# Side-chain replacements in a nanobody against a YbaB/EbfC protein

The target is a YbaB/EbfC family DNA-binding protein from Pseudonocardiaceae.

Target sequence: MDSPYEEEVSKLLAELKEQREKVSGAVDDMHAVRETVVSKNKMLKATVDGQGKLVELEFRGDRWRDLSPAELSAIVVEVVTGAQEKSRGIVTELASALAPEGVNVSELLSEKPDIDALFPDIDKMWRSFNE

Starting nanobody, numbered sequentially rather than by an antibody scheme: QVQLQESGGGLVQAGGSLRLSCAASGTSIRFKAMGWYRQAPGKQREWVAGILSLGLTYYADFVKGRFTISRDNAKNTVFLQMNSLKPEDTAVYYCNRAAYRNSPPSGPWGKGTQVTVSS

Every structure and binding effect described here is predicted by computation, not measured.

## Candidate 1: L52S and Y100F

Replacing L52 with serine in CDR2 and Y100 with phenylalanine in CDR3 is predicted to improve binding. Y100 hydrogen-bonds to target E35 and lies against V33, R34, E35 and I90. Without the hydroxyl, the ring settles against target D29, A32, V33 and L94, a largely nonpolar patch.

L52 rests on target D29, whereas serine only grazes D29 and L94. The smaller residue may make room for the ring, though the two effects cannot be separated. This candidate becomes the parent.

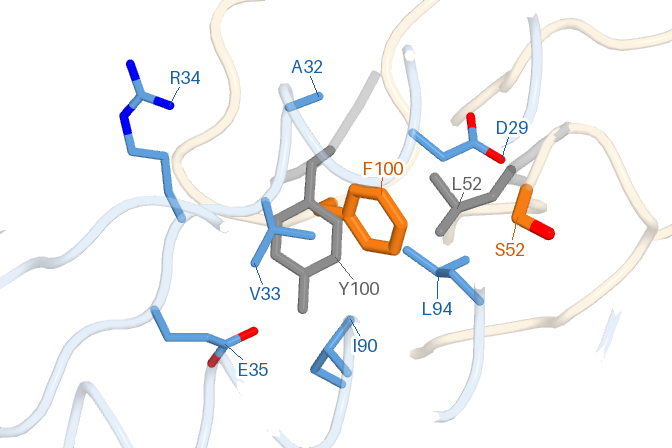
Y100F and L52S near target D29, V33, E35 and L94, with old side chains gray, new ones orange and target residues blue. The close-ups each come from a single predicted structure, whose polar contacts are dashed; the text follows the consensus of the predictions, so the two can differ.

## Candidate 2: F31M, F100Y and S103M

With F31M, F100Y and S103M, the design ranks far worse, and the parent stays. In the parent, F31 of CDR1 lies along target E18, E21 and K22, and S103 hydrogen-bonds to the backbone of target A32, a bond methionine's side chain is ill suited to replace. The candidate cannot be placed reliably, so its own contacts are unknown.

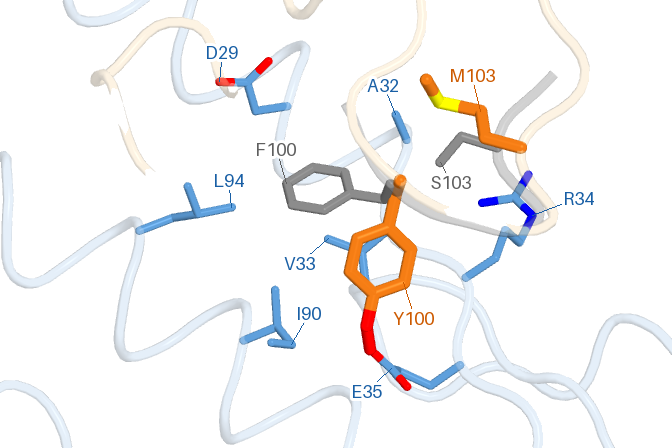
F100Y and S103M beside target A32, V33 and R34.

## Candidate 3: F31T, S52T and R101Y

The combination of F31T, S52T and R101Y is computed to be strongly unfavorable. T31 keeps only target E21 from the surface the ring covers, while T52 meets target L94. Y101 trades arginine's salt bridge with target E35 for glancing contact with R34 and T36.

The binder also loses R30's salt bridge to target E18 and S53's hydrogen bond to target A26, suggesting that the disturbance spreads beyond the replaced residues.

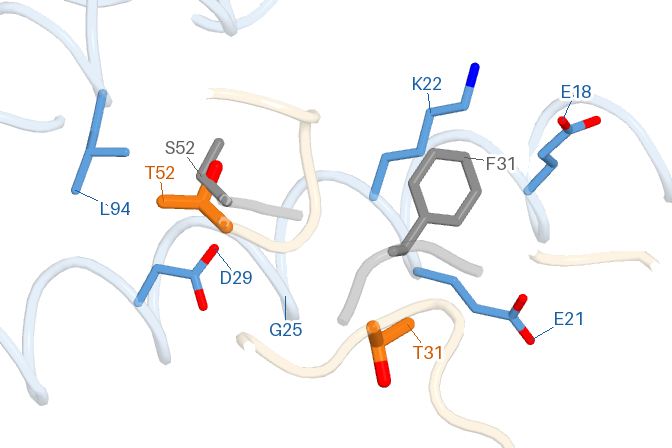
F31T and S52T with target E18, E21, K22, D29 and L94.

## Candidate 4: R30S, N102Y and S106D

Together, R30S, N102Y and S106D are predicted to stabilize the complex. N102 touches target R34 and hydrogen-bonds to T36. Tyrosine gives up that bond but lies along the target strand at R34, E35 and T36, and this broader coverage plausibly supplies the gain.

S30 forfeits the salt bridge to target E18, so that pair appears dispensable here. Binder position 106 makes no lasting contact before or after. All three replacements pass into the new parent.

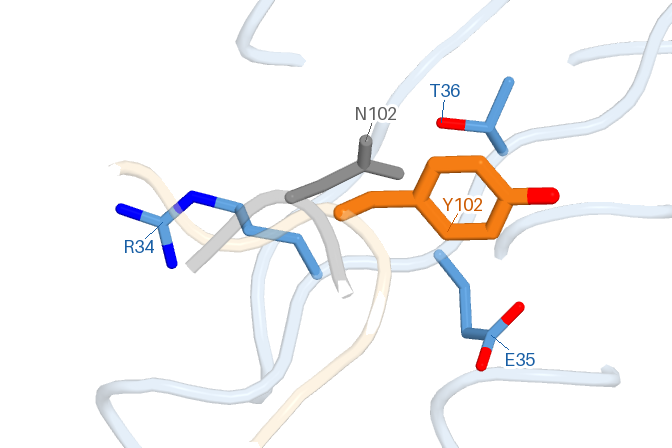
N102Y alongside target R34, E35 and T36.

## Candidate 5: S28T and S52N

Pairing S28T in CDR1 with S52N is expected to hurt considerably. Position 28 stays off the target, and N52, like serine, only brushes target D29 and L94. Nearby, binder L56 and F100 lose target L94, while L54 picks it up and F100 reaches target I90. Asparagine may crowd its neighbors, but these shifts hardly explain so large a penalty.

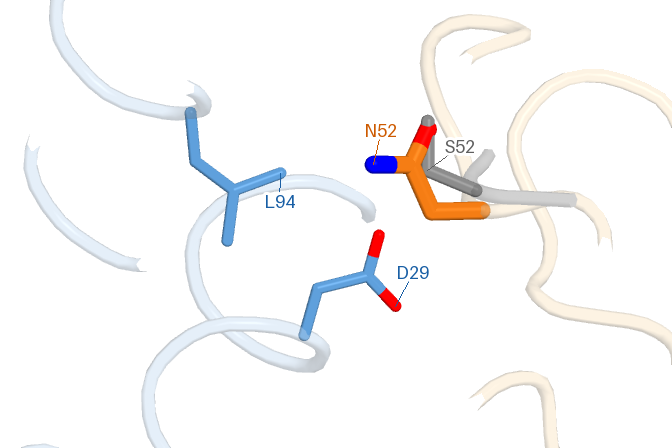
S52N next to target D29 and L94.

## Candidate 6: L54S and F100L

L54S with F100L is predicted to impair binding severely. In CDR2, L54 nestles against target K22, A97 and L98, whereas serine merely skims D29 and A97. L100 retains only target L94 from the ring's contacts, and binder Y102 slips off target E35. Both replacements remove nonpolar surface, so either could be costly.

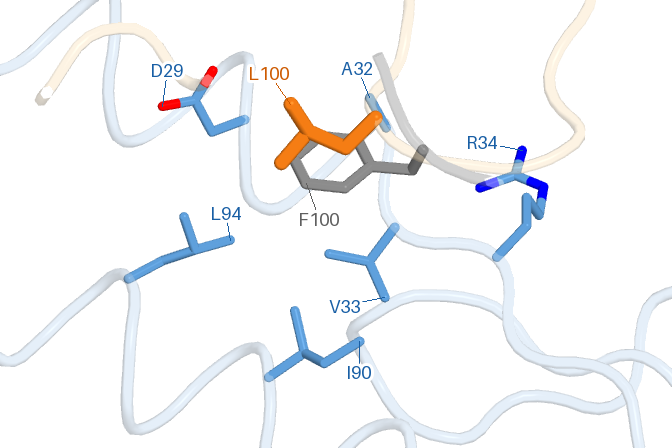
F100L among target D29, A32, V33 and L94.

## Candidate 7: S28T, F31G and F100Y

The candidate carrying S28T, F31G and F100Y ranks far below the parent. Lacking a side chain, G31 abandons target E18, E21 and K22 and scarcely reaches G25. Y100 contacts target V33 and I90 but leaves D29, A32 and L94, perhaps because its hydroxyl is awkward to bury there. T28 has no steady partner, and binder S53 loses its bond to target A26.

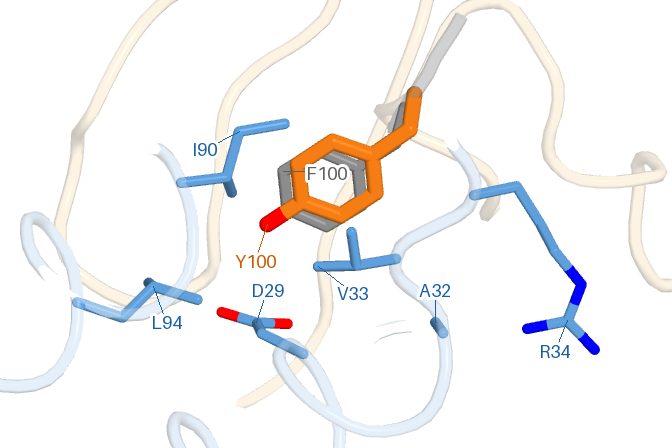
F100Y with target D29, V33, I90 and L94.

## Candidate 8: F31M and F100M

Introducing F31M and F100M is predicted to destabilize the complex greatly. No dependable binding geometry emerges. Methionine is hydrophobic but flexible, so I infer that at least one of these positions needs a flat, rigid ring as well as nonpolar character.

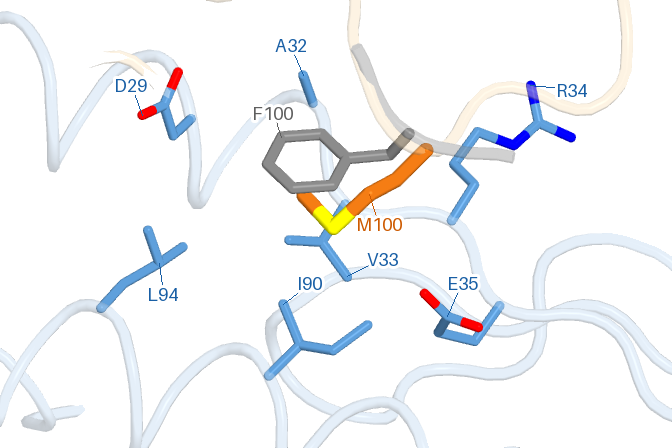
F100M near target A32, V33, I90 and L94.

## Candidate 9: F100I, Y102L and S103G

The CDR3 replacements F100I, Y102L and S103G are computed to be unfavorable. I100 holds only target D29, and L102 only target T36. G103 loses the bond to target A32 and just grazes R34.

Binder A99 now meets target A32, and R101 forms a salt bridge with target E35. These gains may cushion the loss of both rings, but the parent stays.

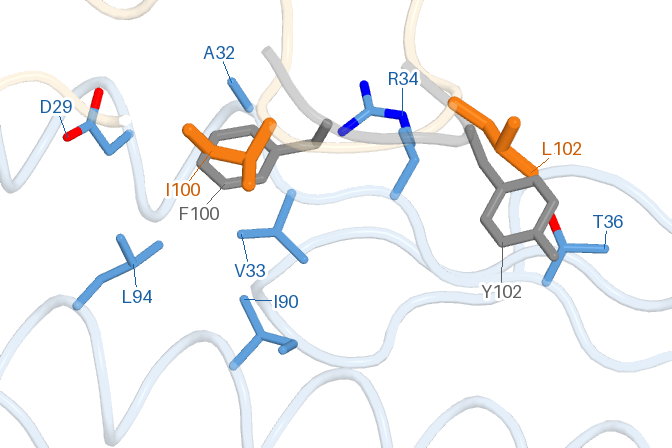
F100I and Y102L with target D29, V33, R34 and T36.

## Candidate 10: F31N and Y58R

A large loss of binding is predicted for F31N with Y58R. The parent's Y58, in CDR2, leans on target I90 and E93 and hydrogen-bonds to E93. Arginine could in principle pair with that glutamate, but the modelled placement is too uncertain to tell. Exchanging two interface rings for polar side chains probably sacrifices packing.

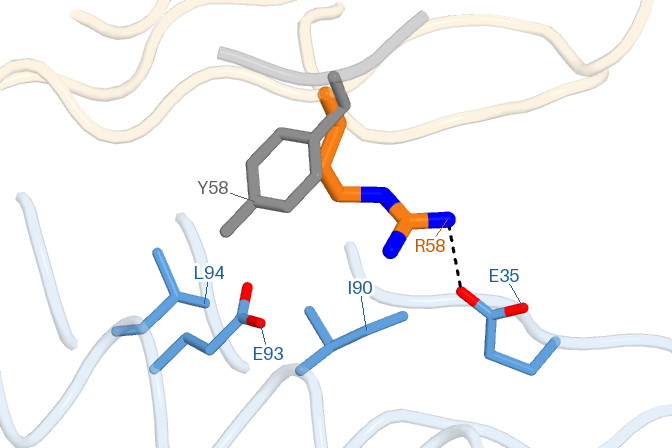
Y58R beside target E35, I90, E93 and L94.

## Candidate 11: F31H and A33N

In CDR1, F31H and A33N are expected to hurt badly. The parent's A33 lightly touches target D29, and the candidate has no trustworthy pose for comparison. Histidine may be too polar to replace F31 against the target helix, or asparagine too large for position 33.

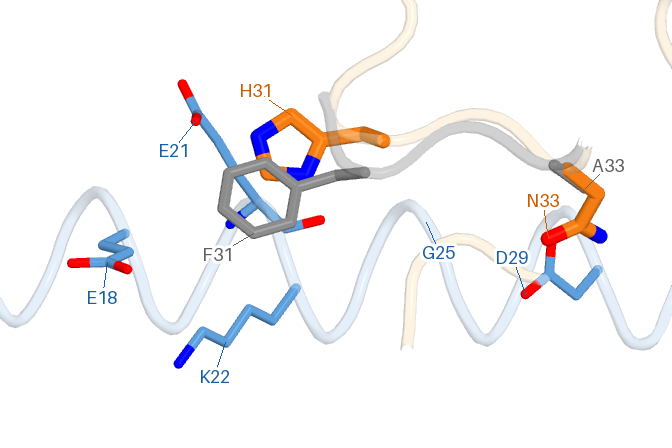
F31H and A33N, laid onto the parent's pose, near target E18, E21, K22 and D29.

## Candidate 12: A33Y and F100W

Enlarging two side chains through A33Y and F100W ranks far worse. Y33 still only brushes target D29. W100 keeps phenylalanine's partners, adds target I90 and hydrogen-bonds to E35. Binder L54 also gains target A26, and R101 a salt bridge to target E35.

However, binder Y102 leaves target E35 and T36, and S103 loses its bond to target A32. The extra bulk may buy local contacts at the expense of the rest of CDR3.

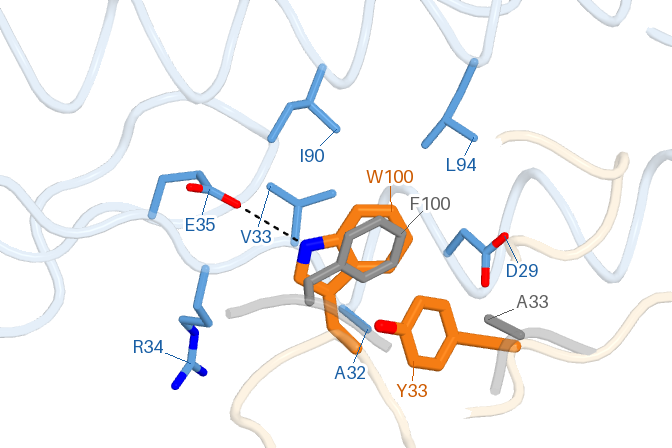
F100W and A33Y among target D29, A32, E35 and I90.

## Candidate 13: L56Y, F100Y and S103W

L56Y, F100Y and S103W are predicted to impair binding sharply. In the parent, L56 fits against E93, L94 and A97 on a target helix. All three replacements add bulk, and S103W removes a hydrogen-bonding hydroxyl. Crowding is plausible, though the complex is too poorly defined to show it.

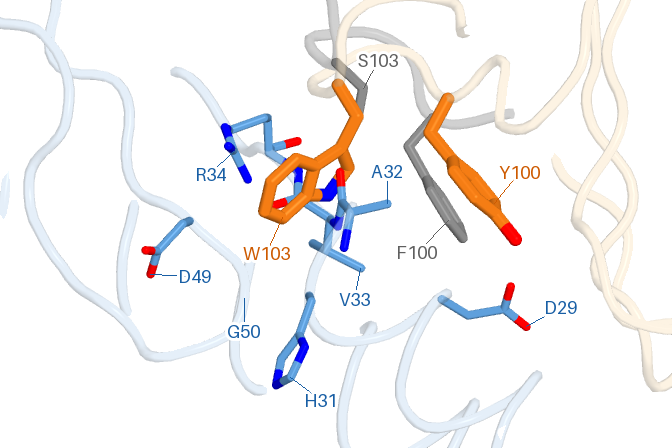
F100Y and S103W, superimposed on the parent's pose, near target H31, A32, R34 and D49.

## Candidate 14: S52N, A98L and F100Y

The set S52N, A98L and F100Y is computed to be highly unfavorable. The parent's A98, in CDR3, has no persistent target contact, and the candidate finds no convincing orientation. Leucine's effect is unresolved, since both accompanying replacements also appear in other poorly ranked candidates.

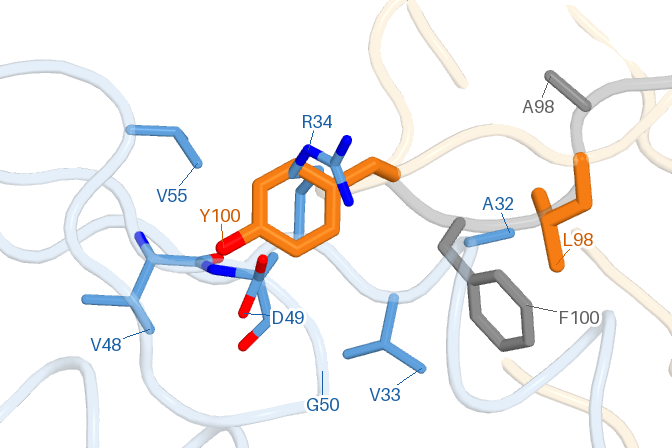
F100Y and A98L, overlaid on the parent's pose, near target A32, V33, V48 and D49.

## Candidate 15: S52L and F100Y

Restoring the starting residues with S52L and F100Y is predicted to destabilize the complex markedly. L52 again rests on target D29, while Y100 sits against target V33 and I90, away from D29, A32 and L94. Binder Y102 loses target E35. This supports the idea that serine and phenylalanine work as a pair, without showing which matters more.

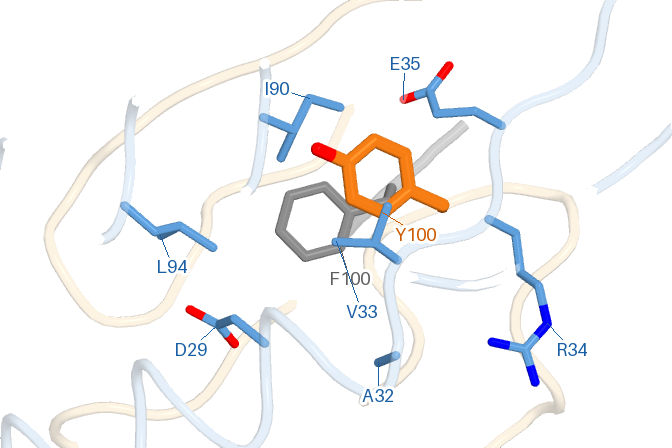
F100Y amid target D29, V33, E35, I90 and L94.

## Candidate 16: S52K and F100R

Adding positive charge through S52K and F100R ranks far worse than the parent. Target D29 is near both positions, but no credible pose forms to support a salt bridge. Burying charges beside target A32, V33 and L94, where F100 sits, probably costs more than an ion pair could repay.

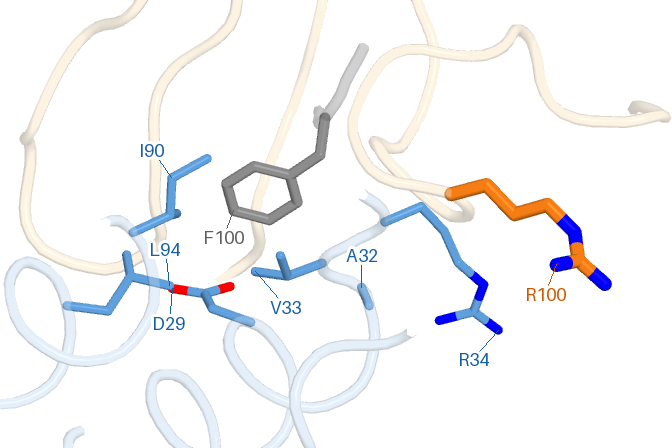
F100R, placed on the parent's pose, near target D29, A32, V33 and L94.

## The resulting design

Candidate 4 is the best overall, carrying R30S, L52S, Y100F, N102Y and S106D. It ranks far better than the starting nanobody, and its interface is predicted with confidence.

Final sequence: QVQLQESGGGLVQAGGSLRLSCAASGTSISFKAMGWYRQAPGKQREWVAGISSLGLTYYADFVKGRFTISRDNAKNTVFLQMNSLKPEDTAVYYCNRAAFRYSPPDGPWGKGTQVTVSS

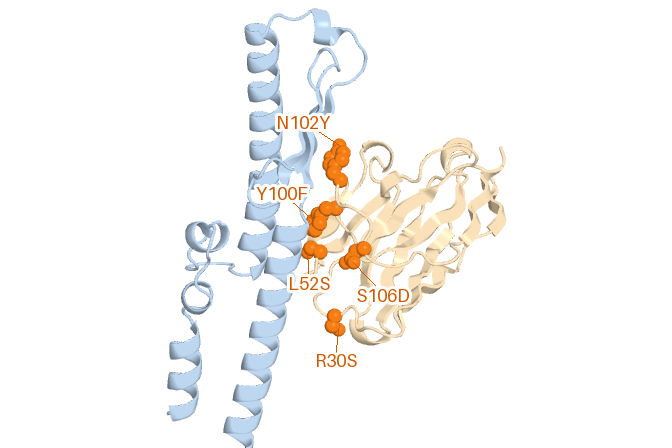
The whole final complex, with the target pale blue, the binder pale orange and side chains that differ from the start as orange spheres.

## What this target wants from a binder

The predictions favor phenylalanine at binder position 100, against target D29, A32, V33 and L94, together with a small serine at binder position 52. They also favor keeping F31 across target E18, E21 and K22, Y102 along the target strand from R34 to T36, and S103 bonded to the backbone of target A32.

In CDR2, the preferred design sets L54, L56 and Y58 against the target helix spanning I90 to L98. Binder S53, never replaced, hydrogen-bonds to target D29 and the backbone of G25 and A26.

The predictions discourage replacing F31 or F100, enlarging position 52 or 33, and putting charge at 52 and 100, although all of this rests on combined replacements. On this target, well-fitted rings and leucines appear to count for more than added bulk or salt bridges.